Q: How can a small binder cover a surface where oily side chains lie among charged ones, without burying polar groups that have no partner? That is the problem at this site on dephospho-CoA kinase from Actinomycetes.

The target sequence: MIRIGLTGGIGAGKSTAARHFARLGAHLIDADVLAREVLDPGTPGLAAVVDRFGPGVLAPAEPGDDRGDAGGPDRLDRLDRPRLAAIVFDDAAALADLNSIVHPLVHRRTREELDRIARAEPDAVVVHDIPLLYEAGLAGQMDLVVVVSAEPQVRVERAVARGMDAADVRRRIAGQADDARRESIADVVLRNDGAEADLAEQVRAVWRERVLPLLAARA

The starting minibinder, 66 residues long: MRERLRRSRRFRRLVRRLYRFMSRIFGGDEFEDAFEDAVDEADSEDELLEGVLWLVLLYLIYRRRR

Computed backbone of the complex, before any changes:
């Protein structure tokens, strides 16, 4: 198994690069998806959340459907995620308590997913989309660290096209860590200043020149 | 459907509000790419709110490892 850490700044195009890796056969590990799953209906995570926050964070049972059994008595309530969001966005202690429930569950779920992939494909390539790869010191756990970069002006334009406020984005980019420092610790830098096809070609080159040799060395 | 939602003035206002909220809480730039993904993947305002919740939780999980 080859583990690729993928990172990049606002508007740089990290998600676009991740999709290109997936098209080449990489498995994407998305911590956000796994975090959502640990609170699905019927999970111990949801039970712990209800215990802390009360049953008011559950979505109301839906009315019966036209099939005539109204979903039956074994239908599981689901988390009202927007309601939980509203509670914890206004209360730092509540957010900390939710994090304490979710953190160990996400860690276990991530390990289970990696083990599943490894059993099915011992030579699998996995891309970790981790929001804080650099800041958390996780780069040392990766076989390859890939940074996606773009010029500040391009990053602002892309963020604004997605509905962000230009002044807010410019302020954030000006206050962020130096892109040169992030690039100096990466194994590979992908430039996303132009067309998506140019990024796709760079990803194919990384796959051919870095990923496939790592797989061959482990065979 | 997602493209029509993204053009909505109501949705764009929500995106701006959530970005400002997250800017008050978060340092660094990596959560902002995940925020863009949450915007791109949302089929509704409720899905965007859920996505932001998980971004906040993931940030707190990783930040504490410092």
């Amino acid at each position: 198994m080859i583990r690729i850490g993928l990172t990049g700044g606002i508007g740089a195009g990290k998600s676009t690069a991740a999709r290109h890796f997936a098209r080449l056969g990489a498995h994407l590990i998305d911590a956000d998806v796994l975090a959502r799953e640990v609170l699905d209906p019927g999970t111990p995570g949801l039970a712990a959340v209800v215990d802390r926050f009360g049953p008011g964070v559950l979505a109301p049972a839906e009315p019966g459907d036209d099939r005539g059994d109204a979903g039956g008595p074994d239908r599981l309530d689901r988390l009202d995620r927007p309601r939980l969001a509203a509670i914890v966005f206004d209360d730092a202690a509540a957010l900390a308590d939710l994090n304490s429930i979710v953190h160990p569950l996400v860690h276990r779920r991530t390990r289970e997913e990696l083990d599943r992939i490894a059993r099915a494909e011992p030579d699998a390539v996995v891309v970790h989309d981790i929001p804080l790869l650099y800041e958390a010191g996780l780069a040392g756990q990766m076989d390859l660290v890939v940074v996606v970069s773009a010029e500040p002006q391009v990053r602002v334009e892309r963020a604004v096209a997605r509905g962000m406020d230009a002044a807010d984005v410019r302020r954030r980019i000006a206050g962020q860590a130096d892109d040169a420092r992030r690039e100096s610790i990466a194994d590979v830098v992908l430039r996303n200043d132009g067309a998506e096809a140019d990024l796709a070609e760079q990803v194919r080159a990384v796959w051919r020149e870095r990923v496939l040799p790592l797989l061959a060395a482990r065979a | 459907m997602r493209e029509r939602l993204r053009r909505s003035r109501r949705f764009r206002r929500l995106v701006r509000r959530l970005y400002r909220f997250m800017s008050r809480i978060f340092g660094g730039d990596e959560f902002e790419d995940a925020f863009e993904d949450a915007v791109d993947e949302a089929d509704s305002e409720d899905e965007l709110l859920e996505g932001v919740l998980w971004l906040v939780l993931l940030y707190l999980i990783y930040r504490r490892r410092r």

A: Every structure and outcome here is a computed prediction, not a measurement. The binder's fourth helix lies against hydrophobic target residues such as F89 and L95, while acidic residues on its third helix meet target R162 and R172. Each candidate edits the best binder so far, called the reference, and is compared with it.

Q: What does L55→I + R65→K do?

A: It comes out level in the prediction, so the start remains the reference. Neither position, in the fourth helix and the tail respectively, holds a steady target contact before or after.

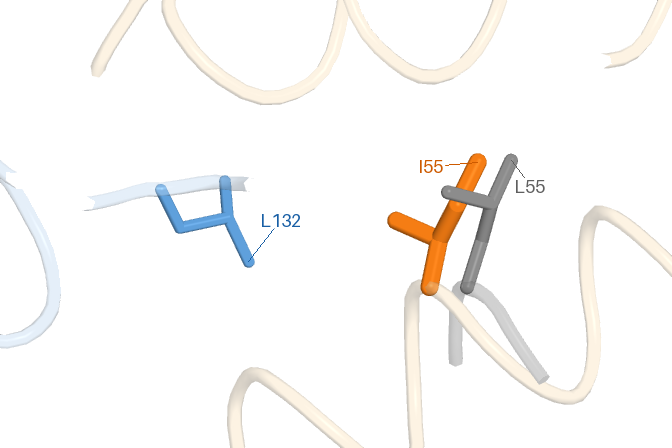
L55→I near target L132, with the old side chain gray, the new one orange and the target blue. Only one of the repeated predictions is pictured each time, with dashes for its possible hydrogen bonds; only those that persist from model to model count as bonds in the text.

Q: And D46→V + Y59→I, both in the fourth helix?

A: The prediction is a tie, and neither is kept. Valine only grazes target P82, where aspartate rested, and isoleucine takes over tyrosine's contact with target L132. The ring seems dispensable there.

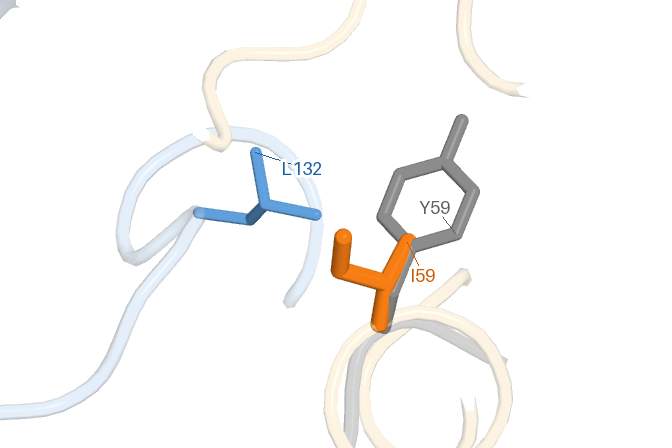
Y59→I beside target L132.

Q: What about R20→P in the second helix?

A: This candidate also draws level and is set aside. The salt bridge to target D168 disappears, and proline finds no lasting partner, suggesting that the bridge contributes little.

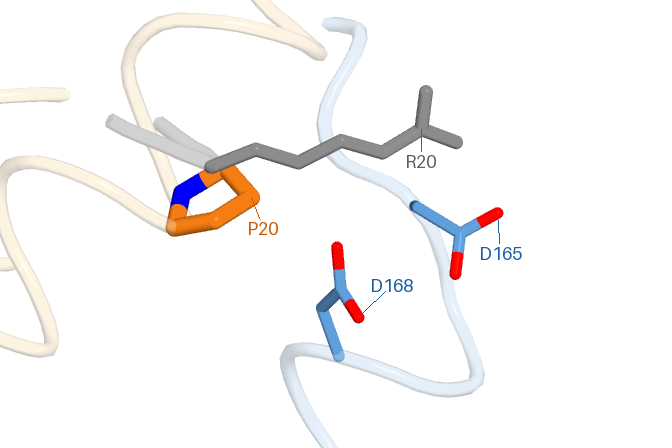
R20→P with target D165 and D168.

Q: How does Y19→I + E50→Y fare?

A: It comes out behind in the prediction and is dropped. In the reference, binder Y19 on the second helix lies against target M164 and R172, and binder E50 on the fourth forms a salt bridge with target R81. The candidate cannot be placed reliably, so its contacts are unknown. Losing the ring, the charge or both could be responsible.

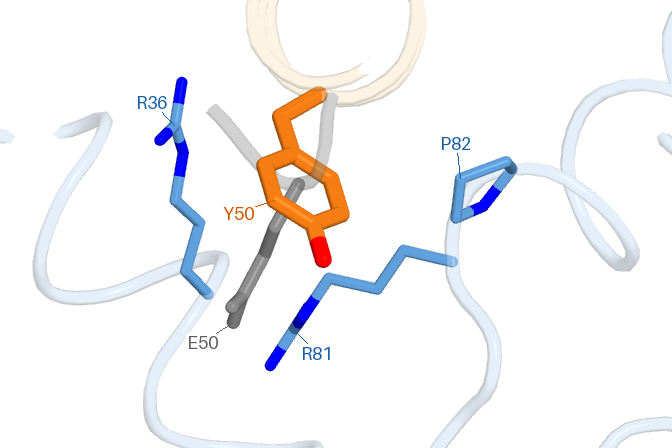
E50→Y with target R36, R81 and P82.

Q: What happens with E36→Y in the third helix?

A: It comes out far ahead in the prediction and becomes the reference. Glutamate hydrogen-bonded to the backbone of target G11 and contacted target R162; tyrosine instead lies against target R172. An aromatic face suits arginine's flat, charged end, which may explain the gain. The binder also shifts, losing salt bridges to target D168 and R182, so the benefit may involve the whole placement.

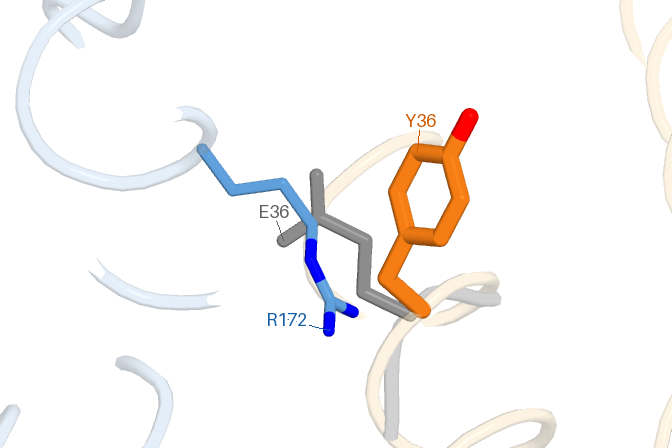
E36→Y beside target R172, with the old binder laid onto the new pose.

Q: And W54→Q in the fourth helix?

A: The prediction puts it ahead, and it is carried forward. Tryptophan rested on target A35, R36 and L39. Glutamine keeps the R36 contact and adds a hydrogen bond to target D32. An amide probably suits this charged patch better than a bulky ring does.

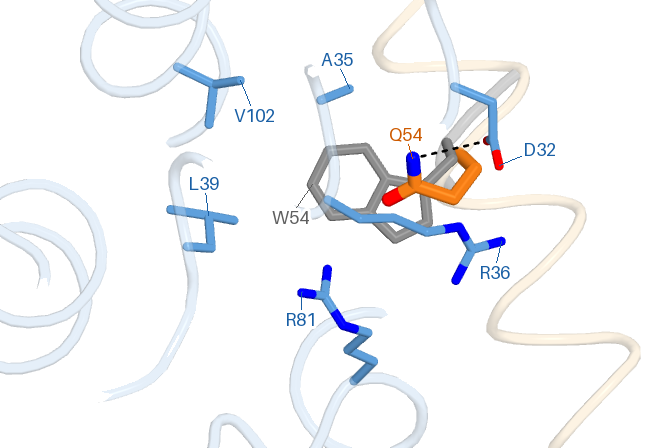
W54→Q among target D32, A35, R36, L39, R81 and V102.

Q: What about its neighbor, L55→R?

A: It comes out even, leaving the reference unchanged. In the current pose leucine touches target L132, which arginine only brushes. A salt bridge appears between binder D37 and target R172, perhaps offsetting the lost packing.

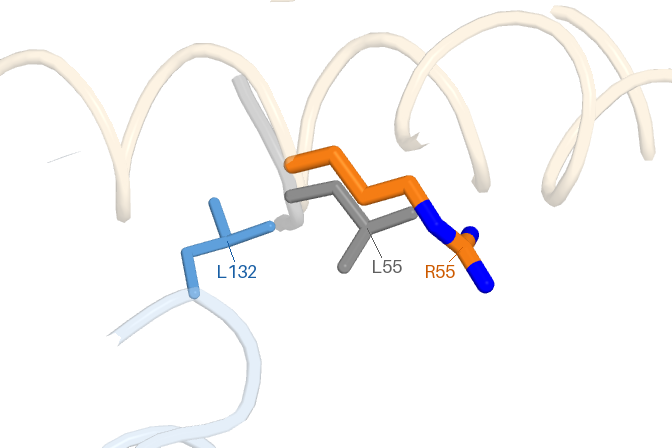
L55→R beside target L132.

Q: Does E45→D matter?

A: The predicted standing does not move, so it is not kept. This fourth-helix position keeps its charge, and neither acid steadily engages the target.

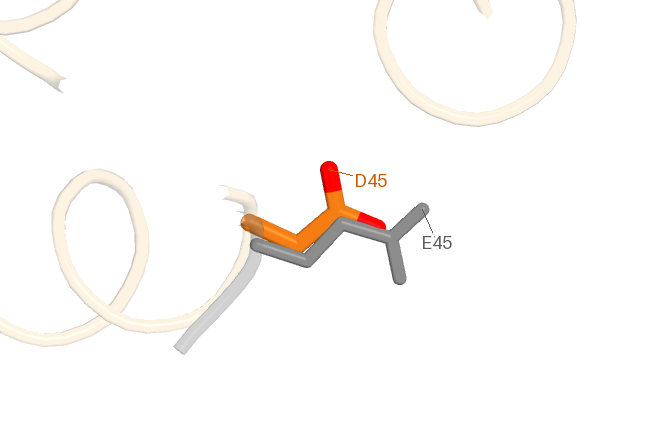
E45→D, with no target residue near enough to draw.

Q: How about R6→L in the first helix?

A: It ties with the reference, which stays. Neither side chain has a lasting target contact in this comparison. Elsewhere, a backbone hydrogen bond forms between binder R64 and target A136, without evident benefit.

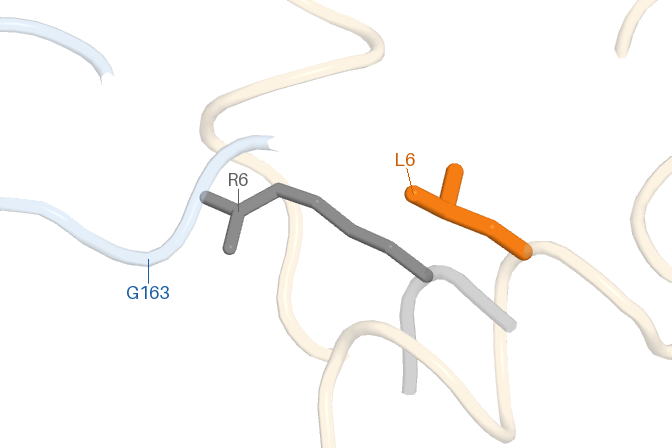
R6→L near target G163.

Q: What comes of L49→M + L55→R in the fourth helix?

A: The pair comes out ahead in the prediction, and both edits enter the reference. Binder L49 touched target P82 and F89; the longer, flexible methionine also reaches target A85 and A86. Binder R55 again only brushes target L132. Because L55→R alone made no difference, methionine's fuller coverage of this nonpolar patch is the likelier cause, though the edits could cooperate.

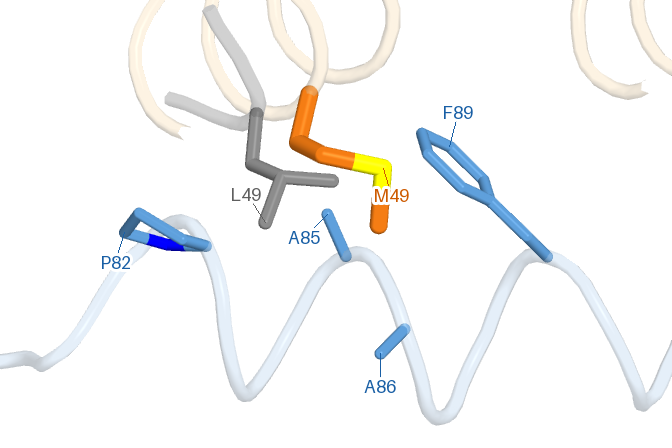
L49→M with target P82, A85, A86 and F89.

Q: And E50→D, next door?

A: Neither ahead nor behind, it is left out. Glutamate forms a salt bridge with target R36 and leans on target R81, while aspartate bridges to both. Binder L53 meanwhile loses contact with target L84. Either acid appears to serve between these arginines.

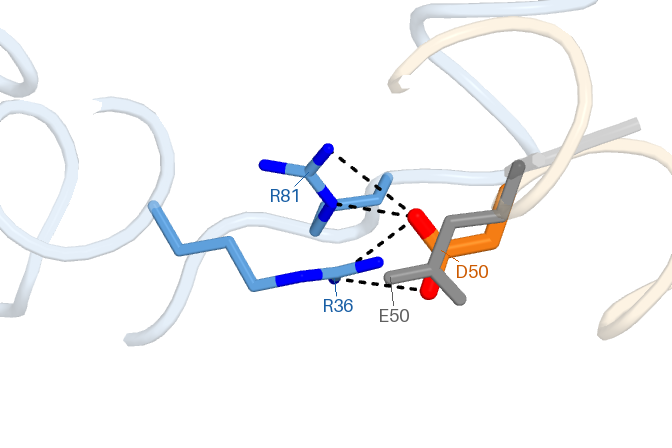
E50→D with target R36 and R81.

Q: What does D40→L do in the third helix?

A: The prediction shows no real change, and the reference holds. Aspartate lies against target M164 and R172, leucine against target M164 and V169. This looks like an even exchange of packing partners.

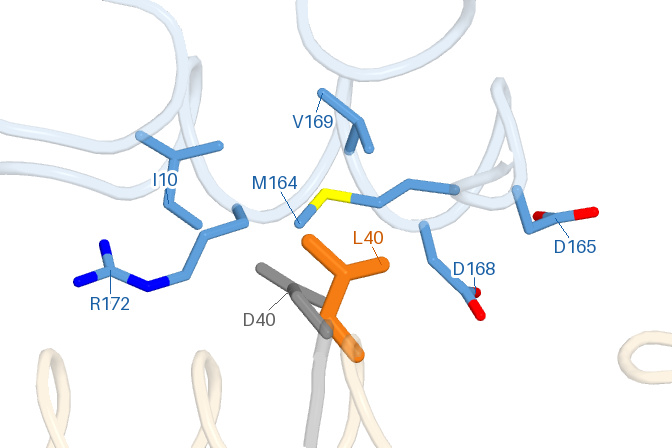
D40→L among target I10, M164, D165, D168, V169 and R172.

Q: What about D29→N + E50→D?

A: They come out level and are not adopted. Asparagine in the binder's loop gives up the salt bridge to target R181, while binder D50 again pairs with target R36 and R81. Since E50→D alone also ties, the loop's bridge seems unnecessary.

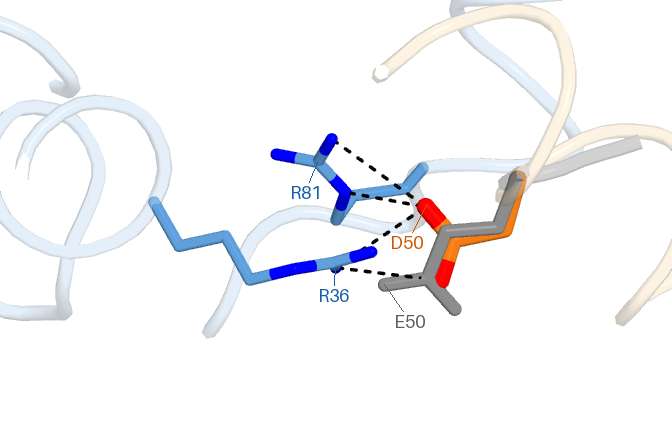
E50→D, from the paired edit, with target R36 and R81.

Q: How does Q54→N fare?

A: It falls behind in the prediction, so glutamine stays. Asparagine still hydrogen-bonds to the side chain and backbone of target D32 and touches target R36, but no longer packs against D32. Binder F21 and I25 also lose target L95, and binder D37 loses its bridge to target R172. The shorter side chain may keep its bonds at the expense of the fit elsewhere.

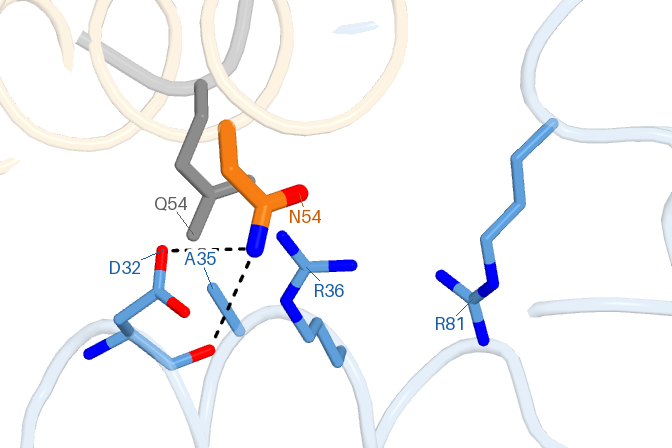
Q54→N with target D32, A35, R36 and R81.

Q: And A34→I in the third helix?

A: The result is a predicted draw, and alanine is retained. Isoleucine settles against target L132, which alanine hardly reaches, but the bridge from binder D37 to target R172 is lost. The two changes may cancel.

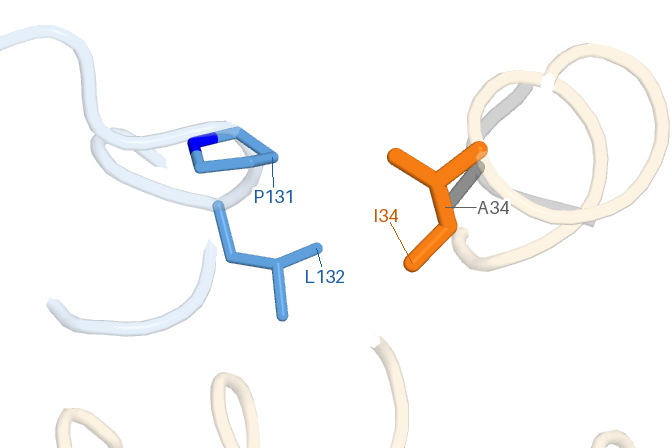
A34→I near target P131 and L132, with the old binder laid onto the new pose.

Q: Which design is best overall?

A: The one carrying E36→Y + L49→M + W54→Q + L55→R. It comes out far ahead of the start, with a confidently predicted interface.

Its sequence: MRERLRRSRRFRRLVRRLYRFMSRIFGGDEFEDAFYDAVDEADSEDELMEGVLQRVLLYLIYRRRR

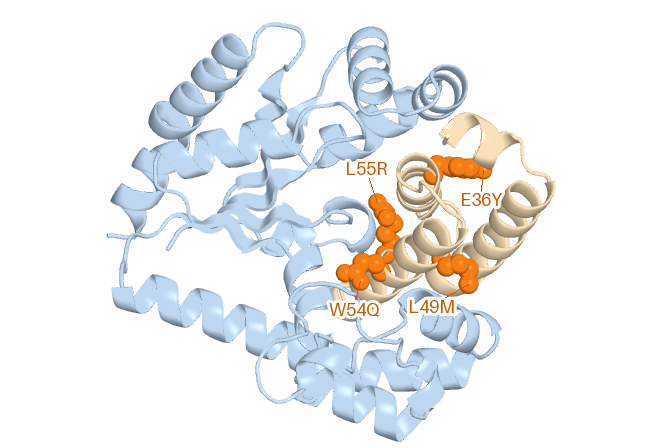
The whole final complex, with the target pale blue, the binder pale orange and side chains that differ from the start as orange spheres.

Q: What does this target want from a binder?

A: The predictions favor a hydrophobic face on the fourth helix. Binder M49, V52 and L53 cover the target patch around A85 and F89, with methionine apparently preferred to leucine at 49. Binder V56, L57 and L60 meet target L95 and L98, and binder I61 and Y62 reach target V106 and H107, although no edit tests those contacts.

Where the target is charged, the predictions favor tyrosine at binder position 36 against target R172, glutamine at 54 to hydrogen-bond with target D32, and either acid at 50 near target R36 and R81. They argue against bulky tryptophan or shorter asparagine at 54, and against combining Y19→I + E50→Y. An extra salt bridge at 50 or added hydrophobic bulk at 34 or 40 brings no predicted gain, so a new contact is best judged by what happens to the rest of the interface.